Researcher: The target is a HigA family addiction module antidote protein from Acidobacteriaceae.

Target sequence: MPIYNPAHPGLVLKDALEGANMTVTQFAGHIGVSRVTLSRVVNCRAGVTPEMSIKISQAFGQPSGDLWFKMQNAYDFWQASHKKQKPVRPLKLKVAA

Starting nanobody, numbered sequentially: QWQLVESGGGLVQAGGSLRLSCTASGFTNSPNIMGWYRQTAGNEREWVALITRRKITNYADSVKGRFTISRDNAKNTVYLQMNSLKPEDTAVYYCTAERLYASGEVDDYWGQGTPVTVSS

Predicted complex (target, then binder):
Amino acid sequence: MPIYNPAHPGLVLKDALEGANMTVTQFAGHIGVSRVTLSRVVNCRAGVTPEMSIKISQAFGQPSGDLWFKMQNAYDFWQASHKKQKPVRPLKLKVAA
Amino acid sequence: QWQLVESGGGLVQAGGSLRLSCTASGFTNSPNIMGWYRQTAGNEREWVALITRRKITNYADSVKGRFTISRDNAKNTVYLQMNSLKPEDTAVYYCTAERLYASGEVDDYWGQGTPVTVSS
Repeated sequence: MPIYNPAHPGLVLKDALEGANMTVTQFAGHIGVSRVTLSRVVNCRAGVTPEMSIKISQAFGQPSGDLWFKMQNAYDFWQASHKKQKPVRPLKLKVAA
Repeated sequence: QWQLVESGGGLVQAGGSLRLSCTASGFTNSPNIMGWYRQTAGNEREWVALITRRKITNYADSVKGRFTISRDNAKNTVYLQMNSLKPEDTAVYYCTAERLYASGEVDDYWGQGTPVTVSS
């Protein structure tokens, strides 16, 4: 199993909220998103968008808004790169010598 | 009041290793999230890695495969094992800890920073 398999950012958020005894409903209300939207993220059924990353970062006092989105991008790329796909043939570009 | 005390920084040759430590001291509960940021002169602080209380980890792409974050919840200590260091890793490394409350409040703590210099 690759040691680089990043966790979905929803798992990080879920663990932090559970550790604080804070419900998804409470946090969703705090950051101004619907409970359903946030529930999908913490259950890894949806990704963290750039907008949501900024909101979560503000709630946590993190210095830039992109931390949660960076985690999501790493997760998404790992998933895509370990999924079976039909190979794409390189373009046959004539390189100038 | 929580204080973060960092150690382990210094000067190292490219390809070398360092292990940073950071202990959260103060009141009793383990922080929900601990992590590391770094900052080069004239730039914004860059996220490096994080680890939750249940030891879920994530890393910035620039350090993936070279750095490993870990924590000891009993000691409220986070570690950053930095291997295969490059001159680009030269920065001041800041420990962070976040304490979440059931009220919805968050305390966000930063260490003073520990300088790491990687020479070519």

Modeller: All structures and binding outcomes here are computational estimates, and none has been measured.

Researcher: What does D108E do in the binder's CDR3?

Modeller: The predicted effect is neutral, so the starting design remains the parent. D108 only grazes target F60 and G61. The longer glutamate hydrogen-bonds to the backbone of target Q62, but with no evident benefit.

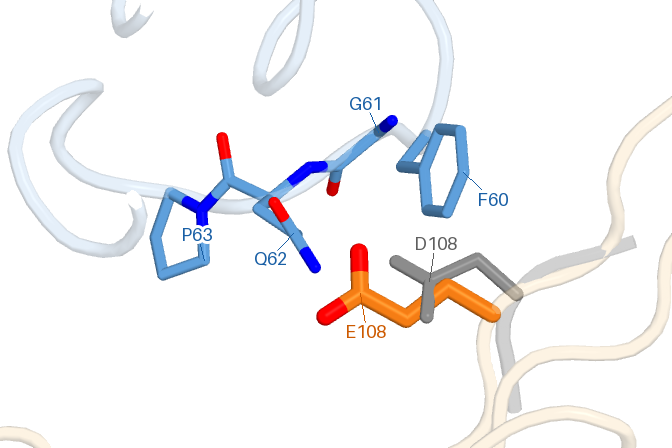
D108E near target F60, G61, Q62 and P63, with the old side chain gray, the new one orange and target residues blue. In every panel, a dashed line is a polar contact in that particular model; the description keeps to bonds found in a majority of the models.

Researcher: And R53S, in CDR2?

Modeller: Affinity is expected to stay about the same, and the parent stands. Arginine hydrogen-bonds to the backbone of target G19, whereas serine just brushes target D15. That bond appears dispensable in this parent.

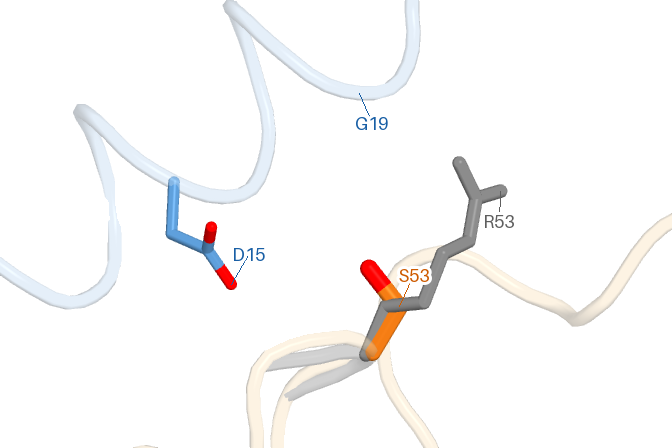
R53S beside target D15 and G19.

Researcher: How does L50F fare in the same loop?

Modeller: It is predicted to impair binding severely. L50 nestles against target V12, L67 and M71, a hydrophobic patch formed by helices. The mutant cannot be placed reliably, so it is only an inference that the ring is too bulky.

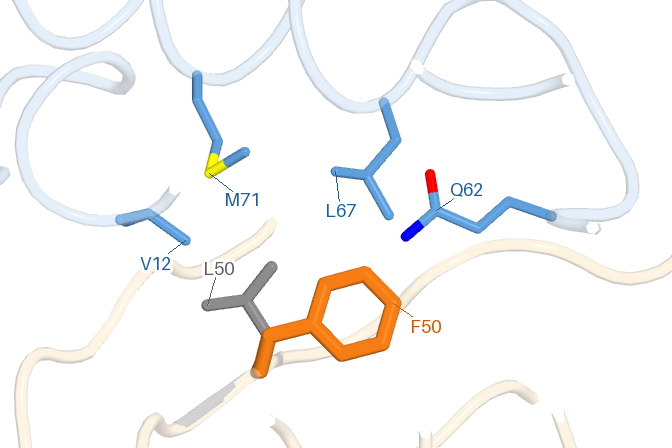
L50F laid onto the parent's pose, near target V12, L67 and M71.

Researcher: What about T52H, also in CDR2?

Modeller: That is computed to be highly unfavorable. Threonine lies against target V12 and D15 and hydrogen-bonds to D15. No dependable pose emerges with histidine, which may be too large to reproduce that fit.

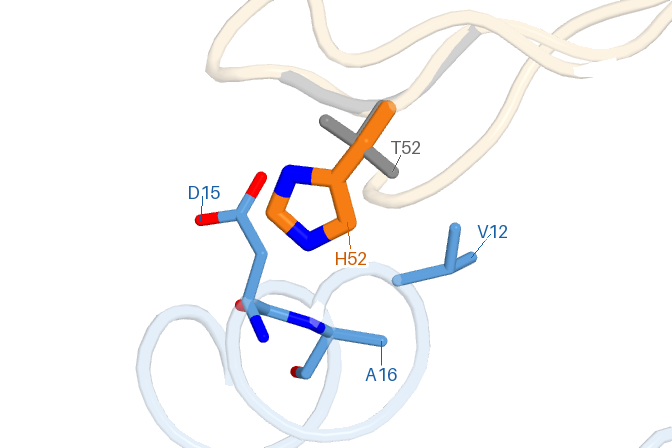
T52H overlaid on the parent's pose, with target V12, D15 and A16.

Researcher: And T52Y?

Modeller: The predicted effect is again strongly negative, with the binding geometry unresolved. Tyrosine retains a hydroxyl but carries it much farther from the backbone, probably beyond where target D15 can use it.

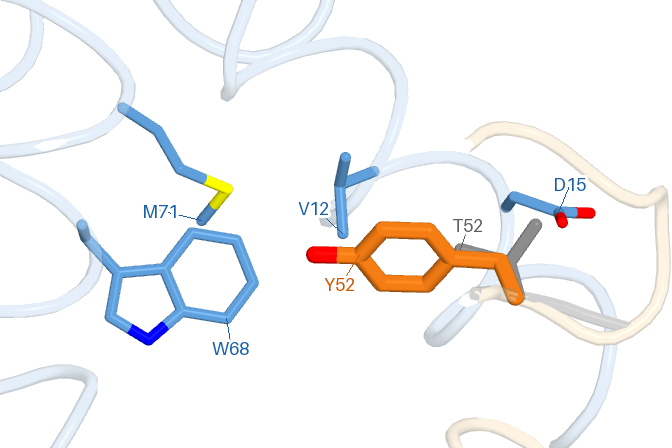
T52Y on the parent's pose, among target V12, D15, W68 and M71.

Researcher: What happens with E98R in CDR3?

Modeller: It is expected to reduce affinity greatly. E98 rests against target F60 and Q62, hydrogen-bonding to the latter. Arginine reverses the charge and adds length, but without a trustworthy pose the cause stays open.

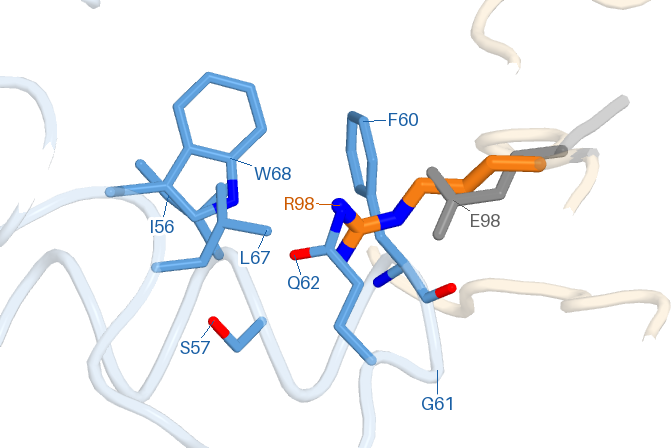
E98R superimposed on the parent's pose, near target F60, Q62, L67 and W68.

Researcher: How about N32Y in CDR1?

Modeller: This design is computed to be unfavorable. N32 touches target A16 and hydrogen-bonds to its backbone, while tyrosine leans on target G19 and A20 instead. CDR3 also loses contacts: L100 with target A16, V106 with target F60, and the backbone bond from A102 to target A20. The ring may displace that loop.

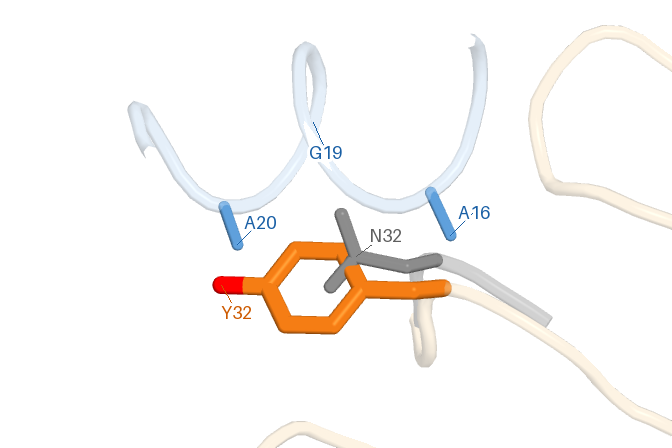
N32Y beside target A16, G19 and A20.

Researcher: What does N58L do in CDR2?

Modeller: It is predicted to impair binding sharply. N58 hydrogen-bonds to the backbone of target A7 and contacts target M71. Leucine's side chain cannot make that bond, a plausible cause, although the mutant's placement is uncertain.

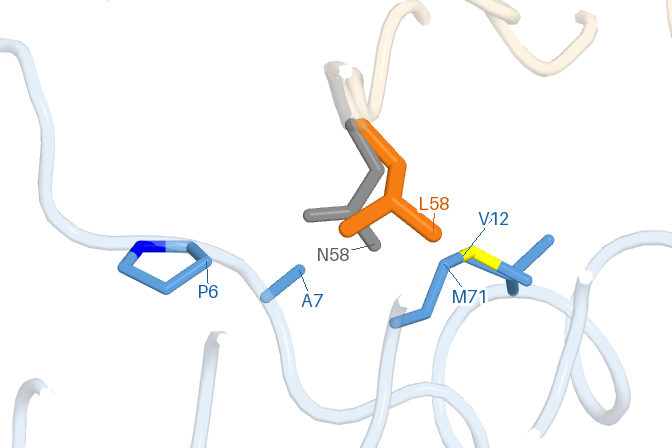
N58L laid onto the parent's pose, with target P6, A7, V12 and M71.

Researcher: Back in CDR3, what about D108N?

Modeller: The predicted effect is positive, and this design becomes the parent. Where aspartate hardly reached the target, asparagine hydrogen-bonds to the backbone of target F60 and G61 and sits against G61. Its amide can donate hydrogen bonds to backbone carbonyls, which may explain why it helps where glutamate does not.

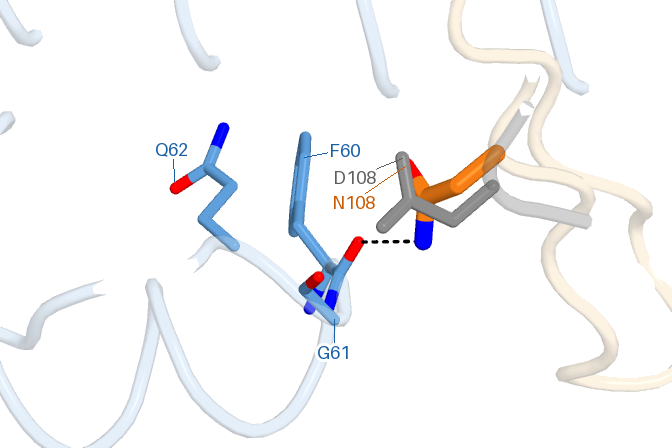
D108N next to target F60, G61 and Q62.

Researcher: And R54S in CDR2?

Modeller: It is expected to enhance affinity and joins D108N in the parent. R54 forms salt bridges with target D15 and E18, besides packing and a backbone hydrogen bond with D15. Serine gives up the bridges but hydrogen-bonds to D15. Meanwhile, binder R53 regains its bond to target G19, and N58 settles against target A7. A smaller residue may let the loop seat better.

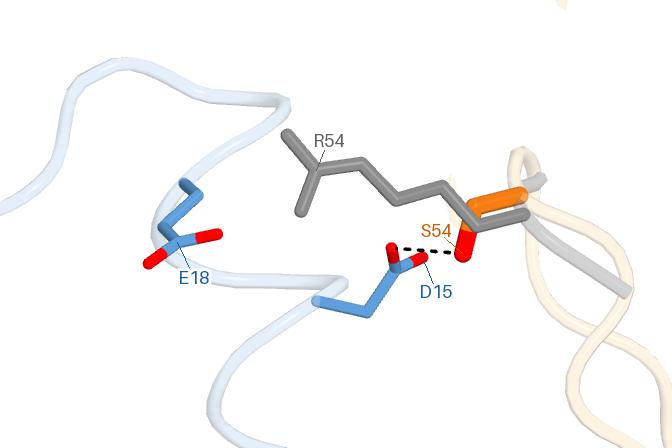
R54S with target D15 and E18.

Researcher: What comes of V106A in CDR3?

Modeller: It is computed to be neutral and is not carried forward. Valine lies against target F60, while alanine only skims A59 and F60, suggesting that this packing contributes little.

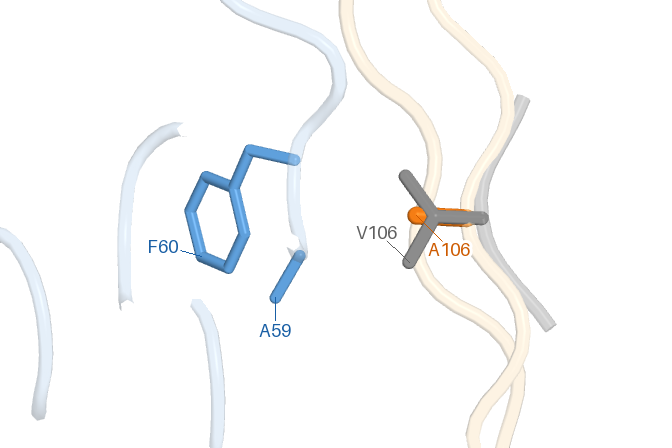
V106A near target A59 and F60.

Researcher: How does R53S behave in the current parent?

Modeller: Here the predicted effect is strongly negative. The arginine that bonds to target G19 is gone, and no reliable pose remains. The same mutation was neutral before D108N and R54S. Perhaps the loop can spare either neighboring arginine but not both, though a role for D108N is not excluded.

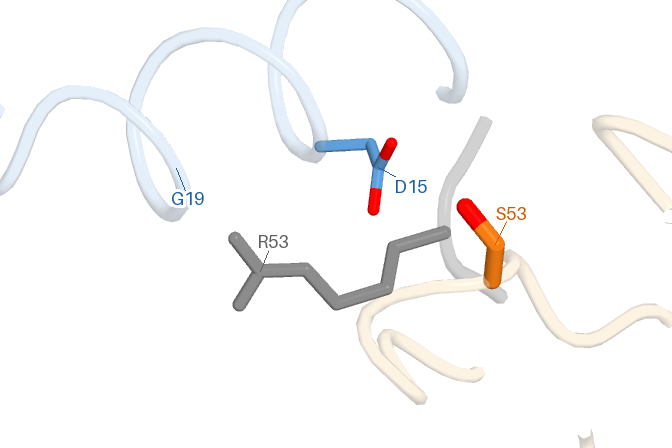
R53S with target D15 and G19.

Researcher: What about T52K in CDR2?

Modeller: A large reduction in affinity is expected. Lysine could in principle pair with target D15, but the design has no convincing bound arrangement. Together with histidine and tyrosine, it suggests that threonine's place against target V12 and D15 has little spare room.

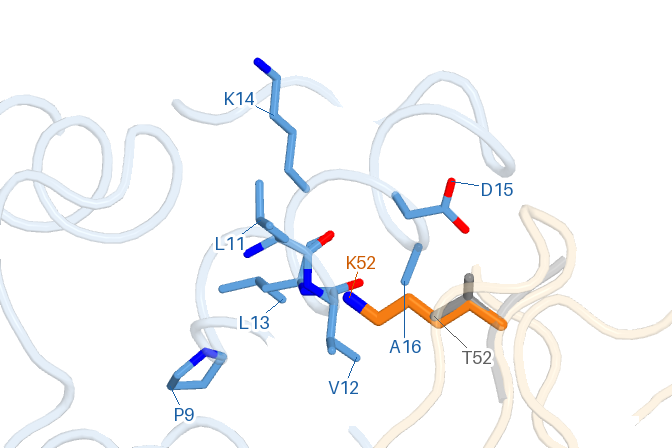
T52K overlaid on the parent's pose, near target L11, V12, D15 and A16.

Researcher: And E98L in CDR3?

Modeller: This is predicted to improve binding, giving a new parent. Glutamate's packing and hydrogen bond with target Q62 give way to leucine's contact with target F60. Binder A102 gains contact with target N21 and a backbone hydrogen bond to target Q26, while I33 and V106 come away from F60. That aromatic surface plausibly prefers a nonpolar neighbor to either glutamate or arginine.

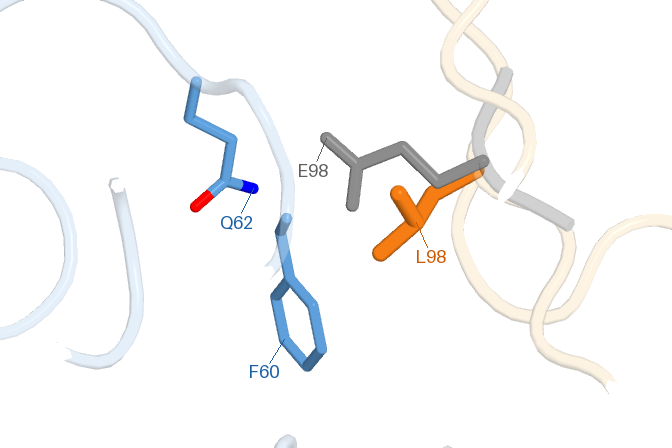
E98L beside target F60 and Q62.

Researcher: What does N32P do in CDR1?

Modeller: It is computed to be unfavorable, so N32 stays. Proline still touches target A16 but cannot donate a hydrogen bond to its backbone. Binder V106 returns to target F60, yet I56 loses target D15, and A102 loses target N21 and Q26. The missing bond or proline's rigidity could be responsible.

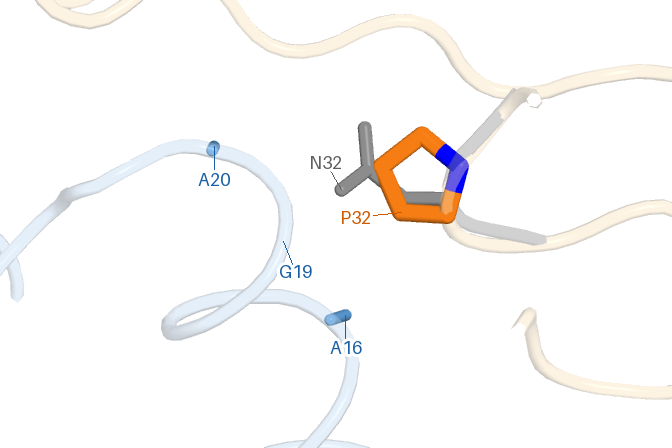
N32P near target A16, G19 and A20.

Researcher: How does L100Y fare in CDR3?

Modeller: It is predicted to impair binding greatly. Tyrosine keeps leucine's contacts with target A16 and F60 and adds A20, and binder V106 regains F60. However, N32 loses its packing against target A16, I33 leaves target W68, and A102 loses its bond to target Q26. The larger ring may push its neighbors out of place.

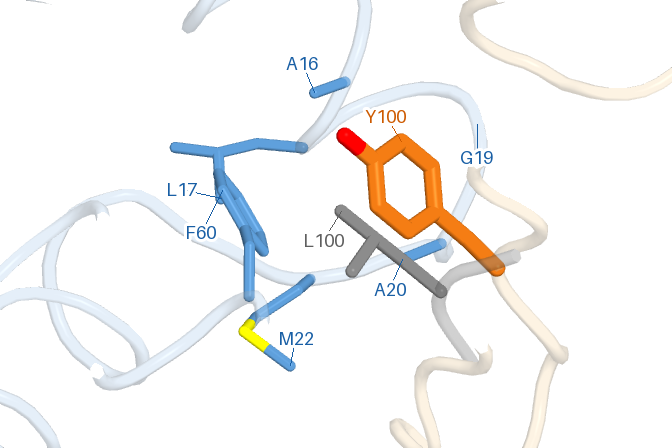
L100Y among target A16, A20, M22 and F60.

Researcher: And N32Y in this parent?

Modeller: The predicted effect is strongly negative. Tyrosine spreads over target A16, G19 and A20, bonding to the backbone of G19 instead of A16. As with proline, binder V106 regains target F60, while I56 loses target D15 and A102 loses target N21 and Q26. The added local contact apparently cannot offset those losses.

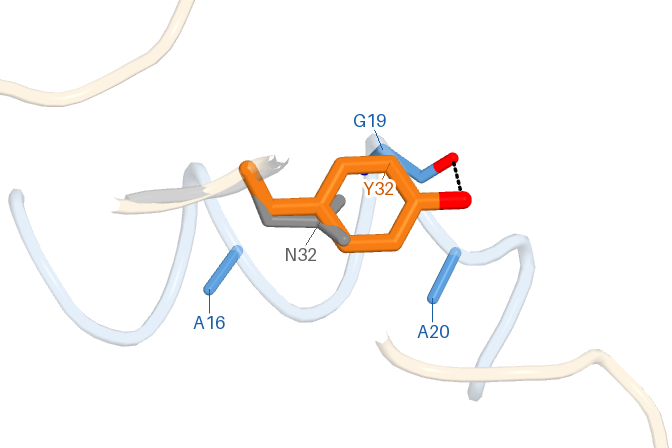
N32Y with target A16, G19 and A20.

Researcher: Which design ranks highest overall?

Modeller: The one carrying D108N, R54S and E98L, which together are predicted to improve binding greatly over the start.

Its sequence: QWQLVESGGGLVQAGGSLRLSCTASGFTNSPNIMGWYRQTAGNEREWVALITRSKITNYADSVKGRFTISRDNAKNTVYLQMNSLKPEDTAVYYCTALRLYASGEVDNYWGQGTPVTVSS

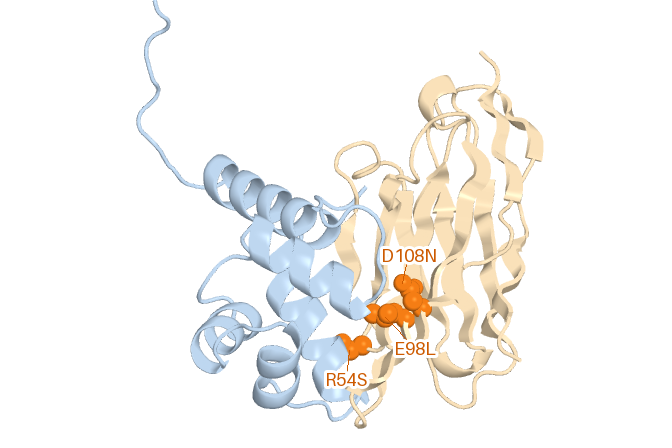
The final complex, with the target pale blue, the binder pale orange and the side chains changed by R54S, E98L and D108N as orange spheres.

Researcher: What does this target want from a binder?

Modeller: The predictions favor nonpolar side chains on its hydrophobic patches: binder L98 and L100 at target F60, and L50 at target V12, L67 and M71. Binder I33 and framework Y37, W47 and W110 add packing, though no mutation tests them.

Around those patches, they favor compact polar residues: binder T52 and S54 bonding to target D15, and N32, N58 and N108 bonding to the target's backbone. With serine at binder position 54, they also favor keeping R53.

They disfavor aromatic rings at binder positions 32, 50, 52 and 100, lysine at 52, charge at 98, proline at 32 and leucine at 58. In these models, a well-fitting side chain tends to matter more than extra contacts or salt bridges.